Mutating a minibinder against TnpV

The target is the TnpV protein from Eubacteriales: MNEELMNTPVDRWGVAWQRFMETNYPEEIPLLKESGRWEVIPRLIDREAWQMWELLRKQYAEKNPRPRTFVEIAAWEKTRSLVVEHEVMEQIVLQCRG

The starting binder is: QKSKYSRSLSDAIKILLKSYKEMYNKVAKEKKKNPDDKKLSKELKQLKKVIESLEEQYKEVLKEEQQ

The predicted pose of the binder on its target:
């Protein structure tokens, strides 16, 4: 178990994964707790999710050029956040792990 | 069925689209009261571009979500 990993609190992606597991796979949780993975996996998910989030934000900007006006930039930023968050949730967070 | 955390992307864009259409309508009402206000005209033009872009993205995402 990585001590530096465990020093970092679980972030929003790892919490979302724990809620996903509680809702969809509650029978797996006791086994994960016995092995210590219930605390480790969400922190690994946080790290993977933030890396994917950064990558996808850059890819979105390459495919969808940033506009020049304030109103358009604000909408573009909100849309990028929606698209990237949805992809990170589907690819990284909403998965049964164990 | 998807959980609360896997709301479809098209639904998220539709909510955003509704918000910008409401904003457009609010600014359009102010423009009727001040038809020569260039700031309101600029804002309506920018909002129209946002709405058109979101409608295009909504259609593309819906197409991808369907077989």

Every structure and outcome here is a computed prediction, and no binding was measured.

1. In the binder's first helix, L16 rests against target K78 and L82, and Y20 against target A75. What does the mutation pair L16→T + Y20→F do? Computed binding goes down sharply, and the model cannot place the binder reliably. Threonine is shorter and more polar than leucine and may cover L82 poorly, though the two mutations cannot be judged separately. The starting design remains the parent sequence, on which the next step is built.

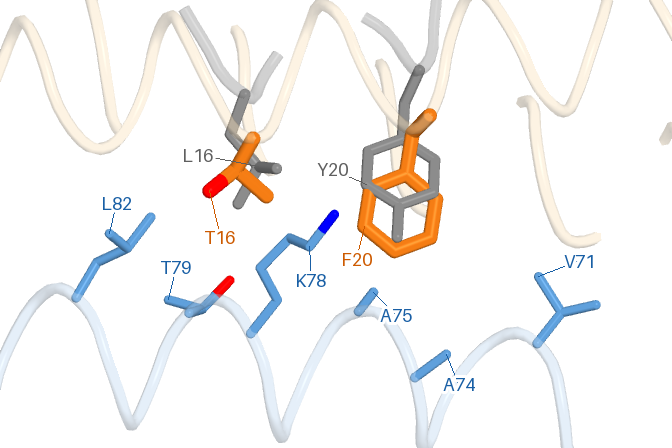
L16→T + Y20→F near target A75, K78 and L82, with old side chains gray, new ones orange and target residues blue. Dashes in these pictures mark polar contacts in a single prediction; the text counts only contacts that most of the models share.

2. V50, in the binder's second helix, sits against target V71, E72 and A75. What follows from V50→A? Predicted affinity is much lower, with no dependable bound structure, and the mutation is dropped. Removing two methyl groups may leave a gap that this particular sequence cannot make up for.

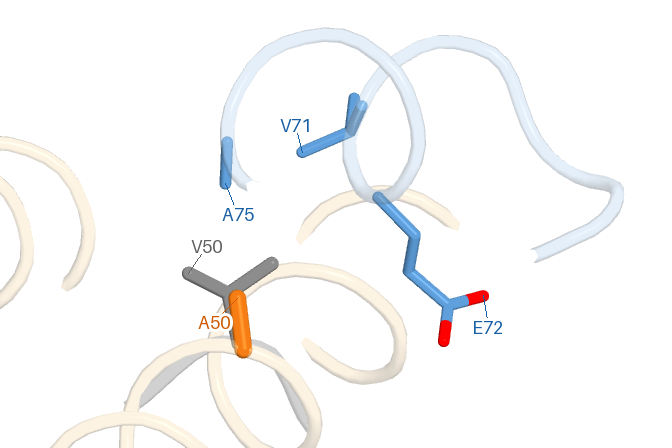
V50→A overlaid on the parent pose, with target V71, E72 and A75.

3. Binder K2, in the N-terminal loop, grazes target E90, while I15 in the first helix has no lasting target contact. How does K2→D + I15→P fare? It ranks higher and becomes the parent sequence. Neither new residue holds on to the target, but binder Y5 gains a hydrogen bond to E90, and binder R7 forms a salt bridge with E90 and leans on target L94. Binder A12 and K49 lose their packing on target L82 and E72, respectively. The benefit seems indirect, perhaps a repositioning of the loop, and cannot be assigned to either mutation.

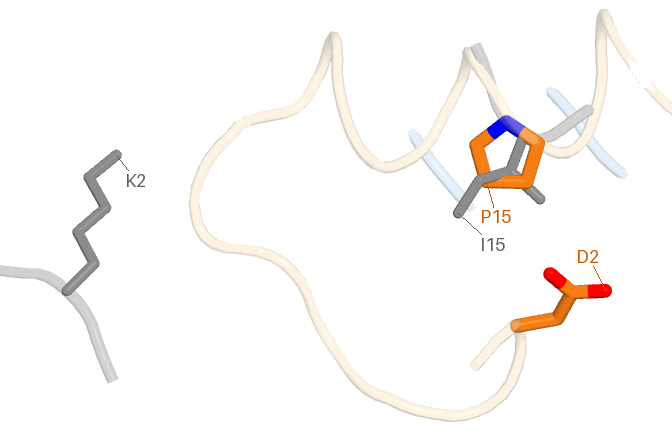
K2→D + I15→P, with the old binder overlaid on the new pose and no target residue near enough to draw.

4. Binder R7 now engages target E90 and L94, and its loop neighbor S8 brushes target H86. What is the effect of R7→L + S8→Y? Predicted affinity decreases, the binding mode becomes uncertain, and the parent sequence stays. Leucine cannot form the salt bridge and tyrosine adds bulk near H86, so either could contribute.

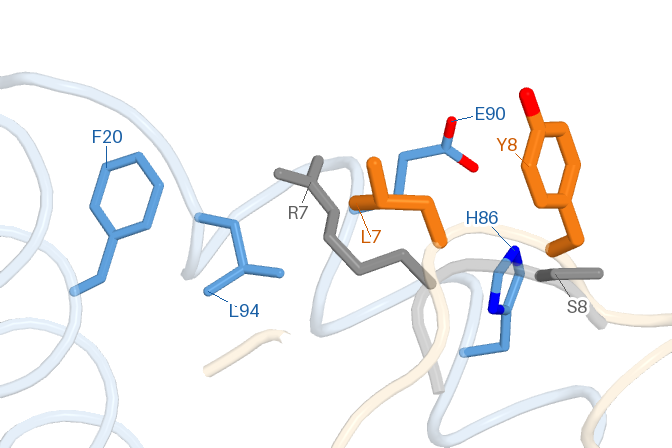
R7→L + S8→Y beside target H86, E90 and L94.

5. In the first helix, binder L9 lies on target V83 and H86, while Y20 touches target A75 and hydrogen-bonds to its backbone. What happens with L9→S + Y20→V? The binder is far less likely to bind, by the model, and has no trustworthy pose, so the pair is discarded. Both mutations shrink large side chains, probably removing nonpolar cover at two separate places along the target helix.

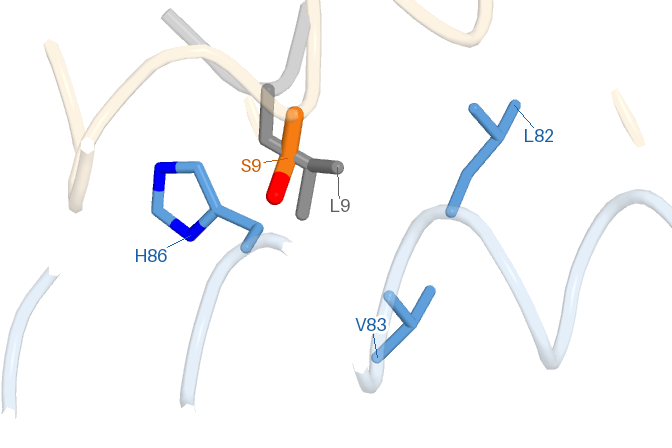
L9→S overlaid on the parent pose, with target L82, V83 and H86.

6. Binder Y20 still meets target A75, and Q46 in the second helix rests on target T69. Where does Y20→W + Q46→S rank? It ranks lower and is not kept. The tryptophan spreads over target V71, A74 and A75 but lacks the backbone hydrogen bond, and the serine only skims T69 and V71. Binder L16 gains target T79, while binder Y5 loses target E85. The larger ring may shift how the binder sits, although the serine could also be responsible.

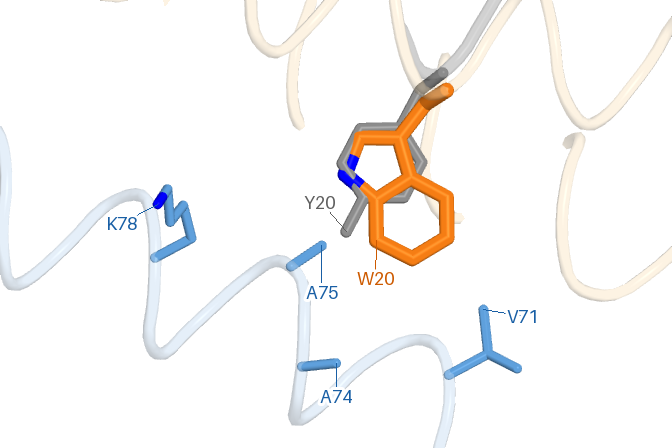
Y20→W near target V71, A74, A75 and K78.

7. Binder I13, in the first helix, makes only glancing contact with target L82. Does I13→L matter? Computed binding goes up, and this is the new parent sequence. L13 itself touches target T79 and L82 only lightly, but binder L16 now packs against both. Leucine branches farther from the backbone and suits a helix better than isoleucine, which may let its neighbor settle in.

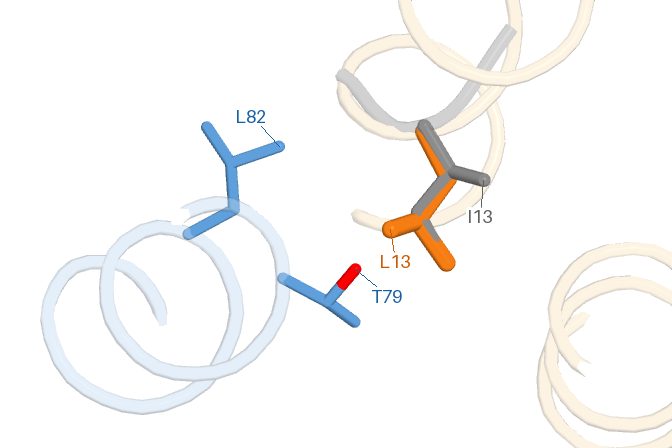
I13→L beside target T79 and L82.

8. Binder L9 covers target V83 and H86, and L16 covers target K78, T79 and L82. What comes of L9→P + L16→A? Predicted affinity falls steeply, no convincing complex emerges, and the parent sequence stands. Two leucines that face the target disappear at once, probably stripping the interface of much of its hydrophobic center.

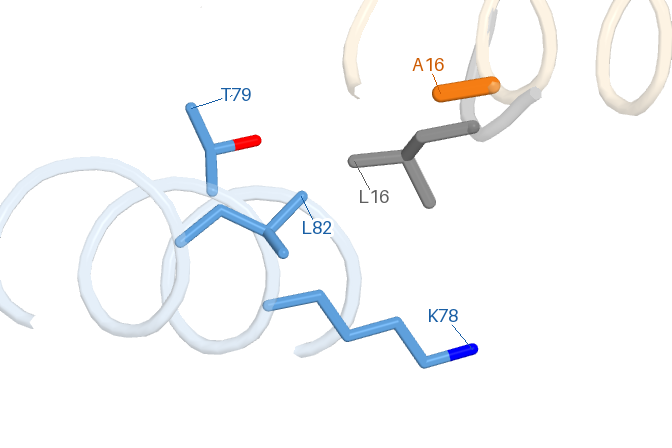
L16→A overlaid on the parent pose, with target K78, T79 and L82.

9. Binder Y20 contacts target A75, and V50 contacts target V71, E72 and A75. What does Y20→F + V50→A give? Predicted affinity is higher, and both mutations are carried forward. F20 keeps A75, A50 keeps only E72, and binder Q46 gains a hydrogen bond to the backbone of V71. Both mutations appeared in poorly ranked designs in steps 1 and 2, so context matters. Trimming both side chains may let the helices seat differently, but the mutations inherited since then could also explain the reversal.

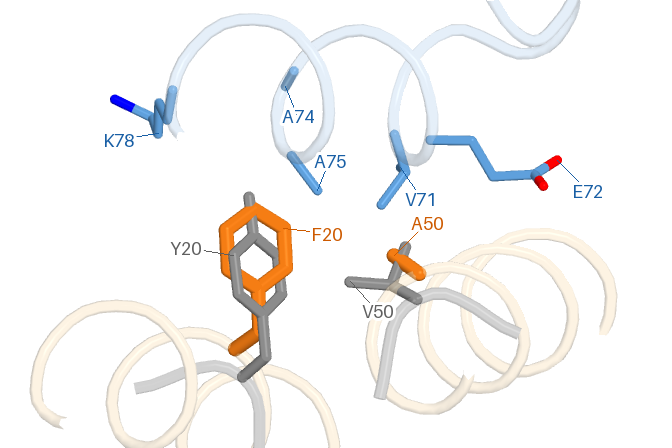
Y20→F + V50→A near target V71, E72, A74 and A75.

10. Binder F20 lies on target A75, while Q46 touches target T69 and V71 and hydrogen-bonds to the V71 backbone. How does F20→Y + Q46→E compare? Computed binding is about the same, so the parent sequence is retained. The tyrosine recovers its hydrogen bond to the A75 backbone, and the glutamate keeps the packing but loses the bond to V71. These changes may cancel, or neither bond may count for much.

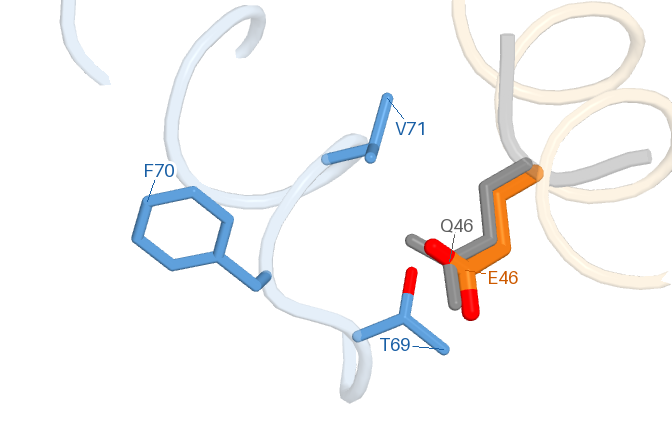
Q46→E beside target T69, F70 and V71.

11. Binder R7 pairs with target E90, touches L94 and makes a backbone hydrogen bond to H86; binder L9 rests on target V83 and H86. What does the model make of R7→E + L9→E? The variant ranks far lower, lacks a reliable pose and is set aside. One glutamate would likely repel E90, and the other would put a charge against nonpolar V83, where burial is costly.

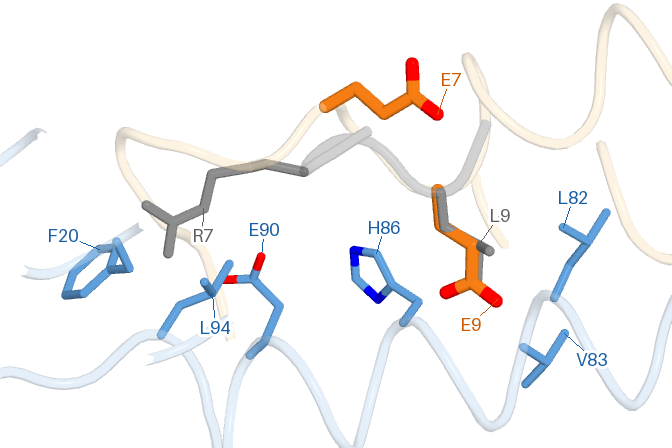
R7→E + L9→E overlaid on the parent pose, with target V83, H86, E90 and L94.

12. Binder Y5 nestles against target H86, M89 and L94, hydrogen-bonding to E90 and the H86 backbone. Binder R7 also meets H86, E90 and L94. What results from Y5→M + R7→W? Computed binding goes down a long way, and the parent sequence is unchanged. M5 has no persistent target contact and W7 keeps only the backbone bond to H86, although binder L9 picks up target L82. Losing both side chains' hold on E90 and L94 probably loosens the loop.

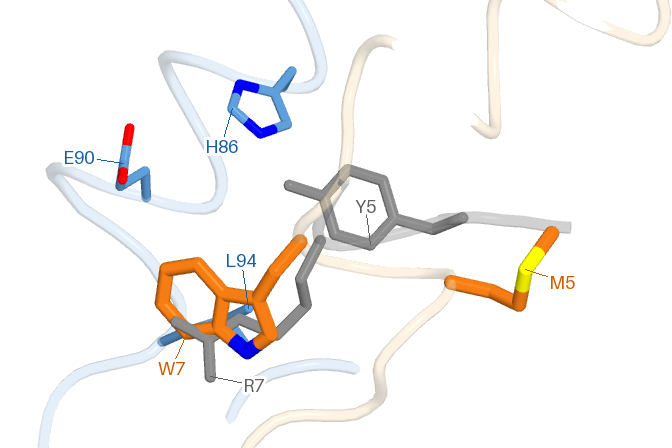
Y5→M + R7→W near target H86, E90 and L94, with the old binder overlaid on the new pose.

13. Binder R7 has those same contacts, and L54 in the second helix sits on target T79. What about R7→F + L54→I? Predicted affinity hardly moves, and the pair is not adopted. F7 retains just the backbone bond to H86, and I54 touches target A75 instead of T79. Binder Y5 leaves target H86 and M89 for the target's own F20, while binder L9 and Q57 gain target L82 and T79, respectively. The salt bridge thus looks dispensable here, perhaps because new packing compensates.

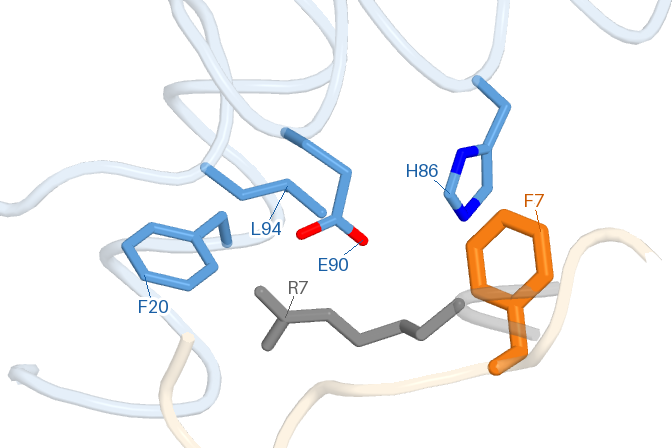
R7→F near target F20, H86, E90 and L94.

14. In the second helix, binder A50 touches target E72, and Q57 hydrogen-bonds to target Y60. How does A50→D + Q57→V turn out? By the model, the binder is much less likely to bind and its placement is unresolved, so neither mutation is kept. Aspartate would bring a negative charge up to E72, and valine's side chain cannot hydrogen-bond to Y60. Either could be behind the drop.

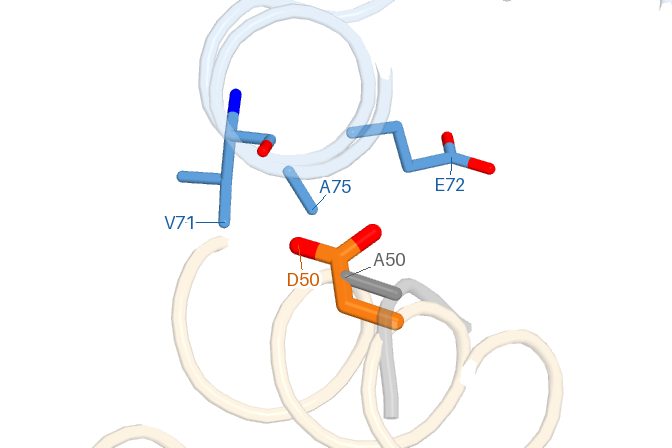
A50→D overlaid on the parent pose, with target V71, E72 and A75.

15. Binder A12, in the first helix, only just reaches target L82. What does A12→I do on its own? Predicted affinity decreases greatly, with no well-defined complex, and alanine stays. Isoleucine branches right next to the backbone, and that inflexible bulk may not fit so close to the target helix.

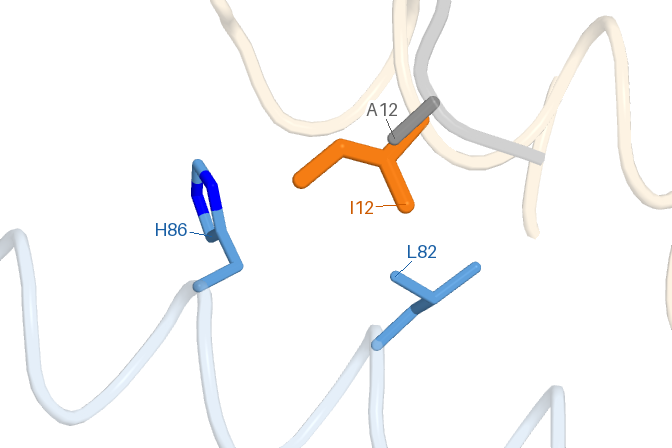
A12→I beside target L82 and H86.

16. Along the second helix, binder L47 contacts target V71 and L54 contacts target T79. Where does L47→V + L54→Y land? It ranks far below the parent sequence and is rejected, with no credible pose. Valine may fall short of V71, or the tyrosine ring may crowd T79; the pair does not reveal which.

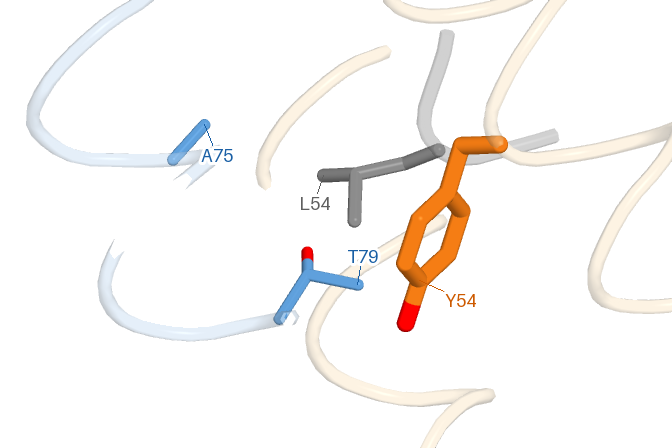
L54→Y near target A75 and T79.

17. Binder S8 lightly touches target H86, as A12 does target L82. What changes with S8→P + A12→M? Computed binding stays roughly level, and the parent sequence remains. P8 still grazes H86, while M12 lies against both L82 and H86. Binder Y5 trades target H86 and M89 for target F20 and N24, and binder S3 meets target E90. Unbranched, flexible methionine may fit where isoleucine does not, though the proline could also play a part.

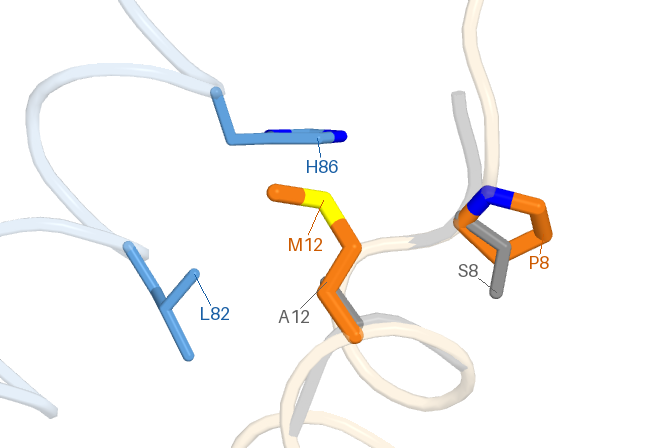
S8→P + A12→M beside target L82 and H86.

18. Binder Q46 touches target T69 and V71, with a hydrogen bond to the V71 backbone, and K49 rests on target E72. What is the outcome of Q46→A + K49→R? Predicted affinity increases, and both mutations are kept. A46 contacts only T69, while R49 packs against E72 and forms a salt bridge with it. Binder F20 extends onto target V71 and A74, and binder L9 onto target L82. The charge pair and the room freed by alanine may both help, but neither is tested alone.

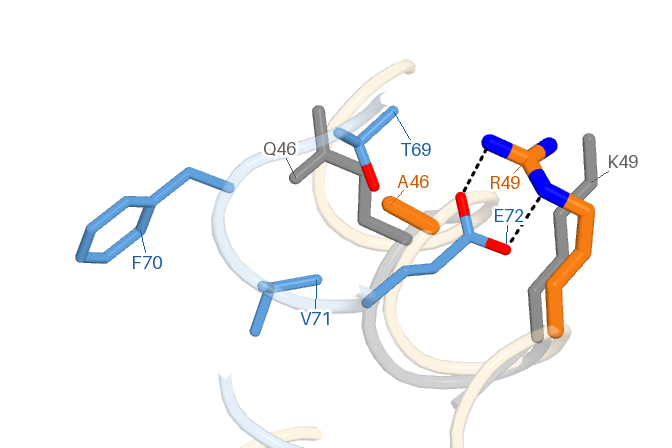
Q46→A + K49→R near target T69, F70, V71 and E72.

The best design comes from step 18 and carries K2→D + I13→L + I15→P + Y20→F + Q46→A + K49→R + V50→A. Its predicted affinity is much higher than that of the starting binder, and its interface is modelled with confidence.

Its sequence is: QDSKYSRSLSDALKPLLKSFKEMYNKVAKEKKKNPDDKKLSKELKALKRAIESLEEQYKEVLKEEQQ

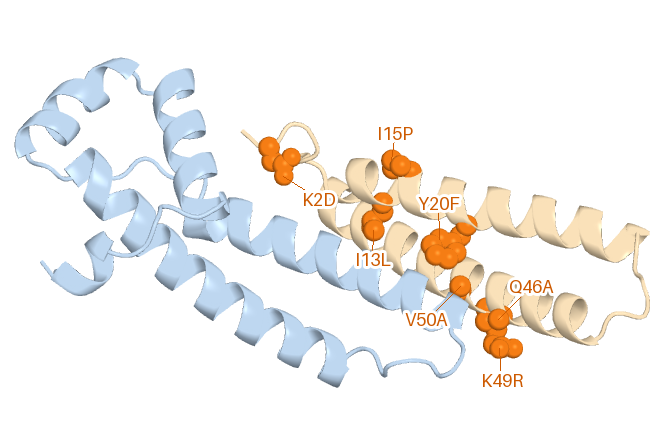
The whole final complex, with the target pale blue, the binder pale orange and side chains that differ from the start as orange spheres.

For TnpV, the predictions favor a hydrophobic stripe along the target helix from V71 to H86. Binder leucines at 9, 13 and 16 cover target K78, T79, L82, V83 and H86, and L47 and L54 add target V71 and T79. Binder position 20 suits phenylalanine or tyrosine against target A75.

Polar contacts flank the stripe. At one end, binder Y5 packs on target H86, M89 and L94 and joins R7 in bonding to target E90, though R7 appears replaceable in some settings. At the other, binder R49 pairs with target E72, with alanines at 46 and 50 nearby, the latter favored only in context. Binder Q57 adds a hydrogen bond to target Y60.

The predictions argue against isoleucine at binder position 12. They also disfavor designs that shrink L9, L16 or L47, replace Y5 and R7 together, put tryptophan at 20 or tyrosine at 54, or add acids at 7, 9 or 50. These last warnings come from paired mutations, so the share of each residue remains uncertain.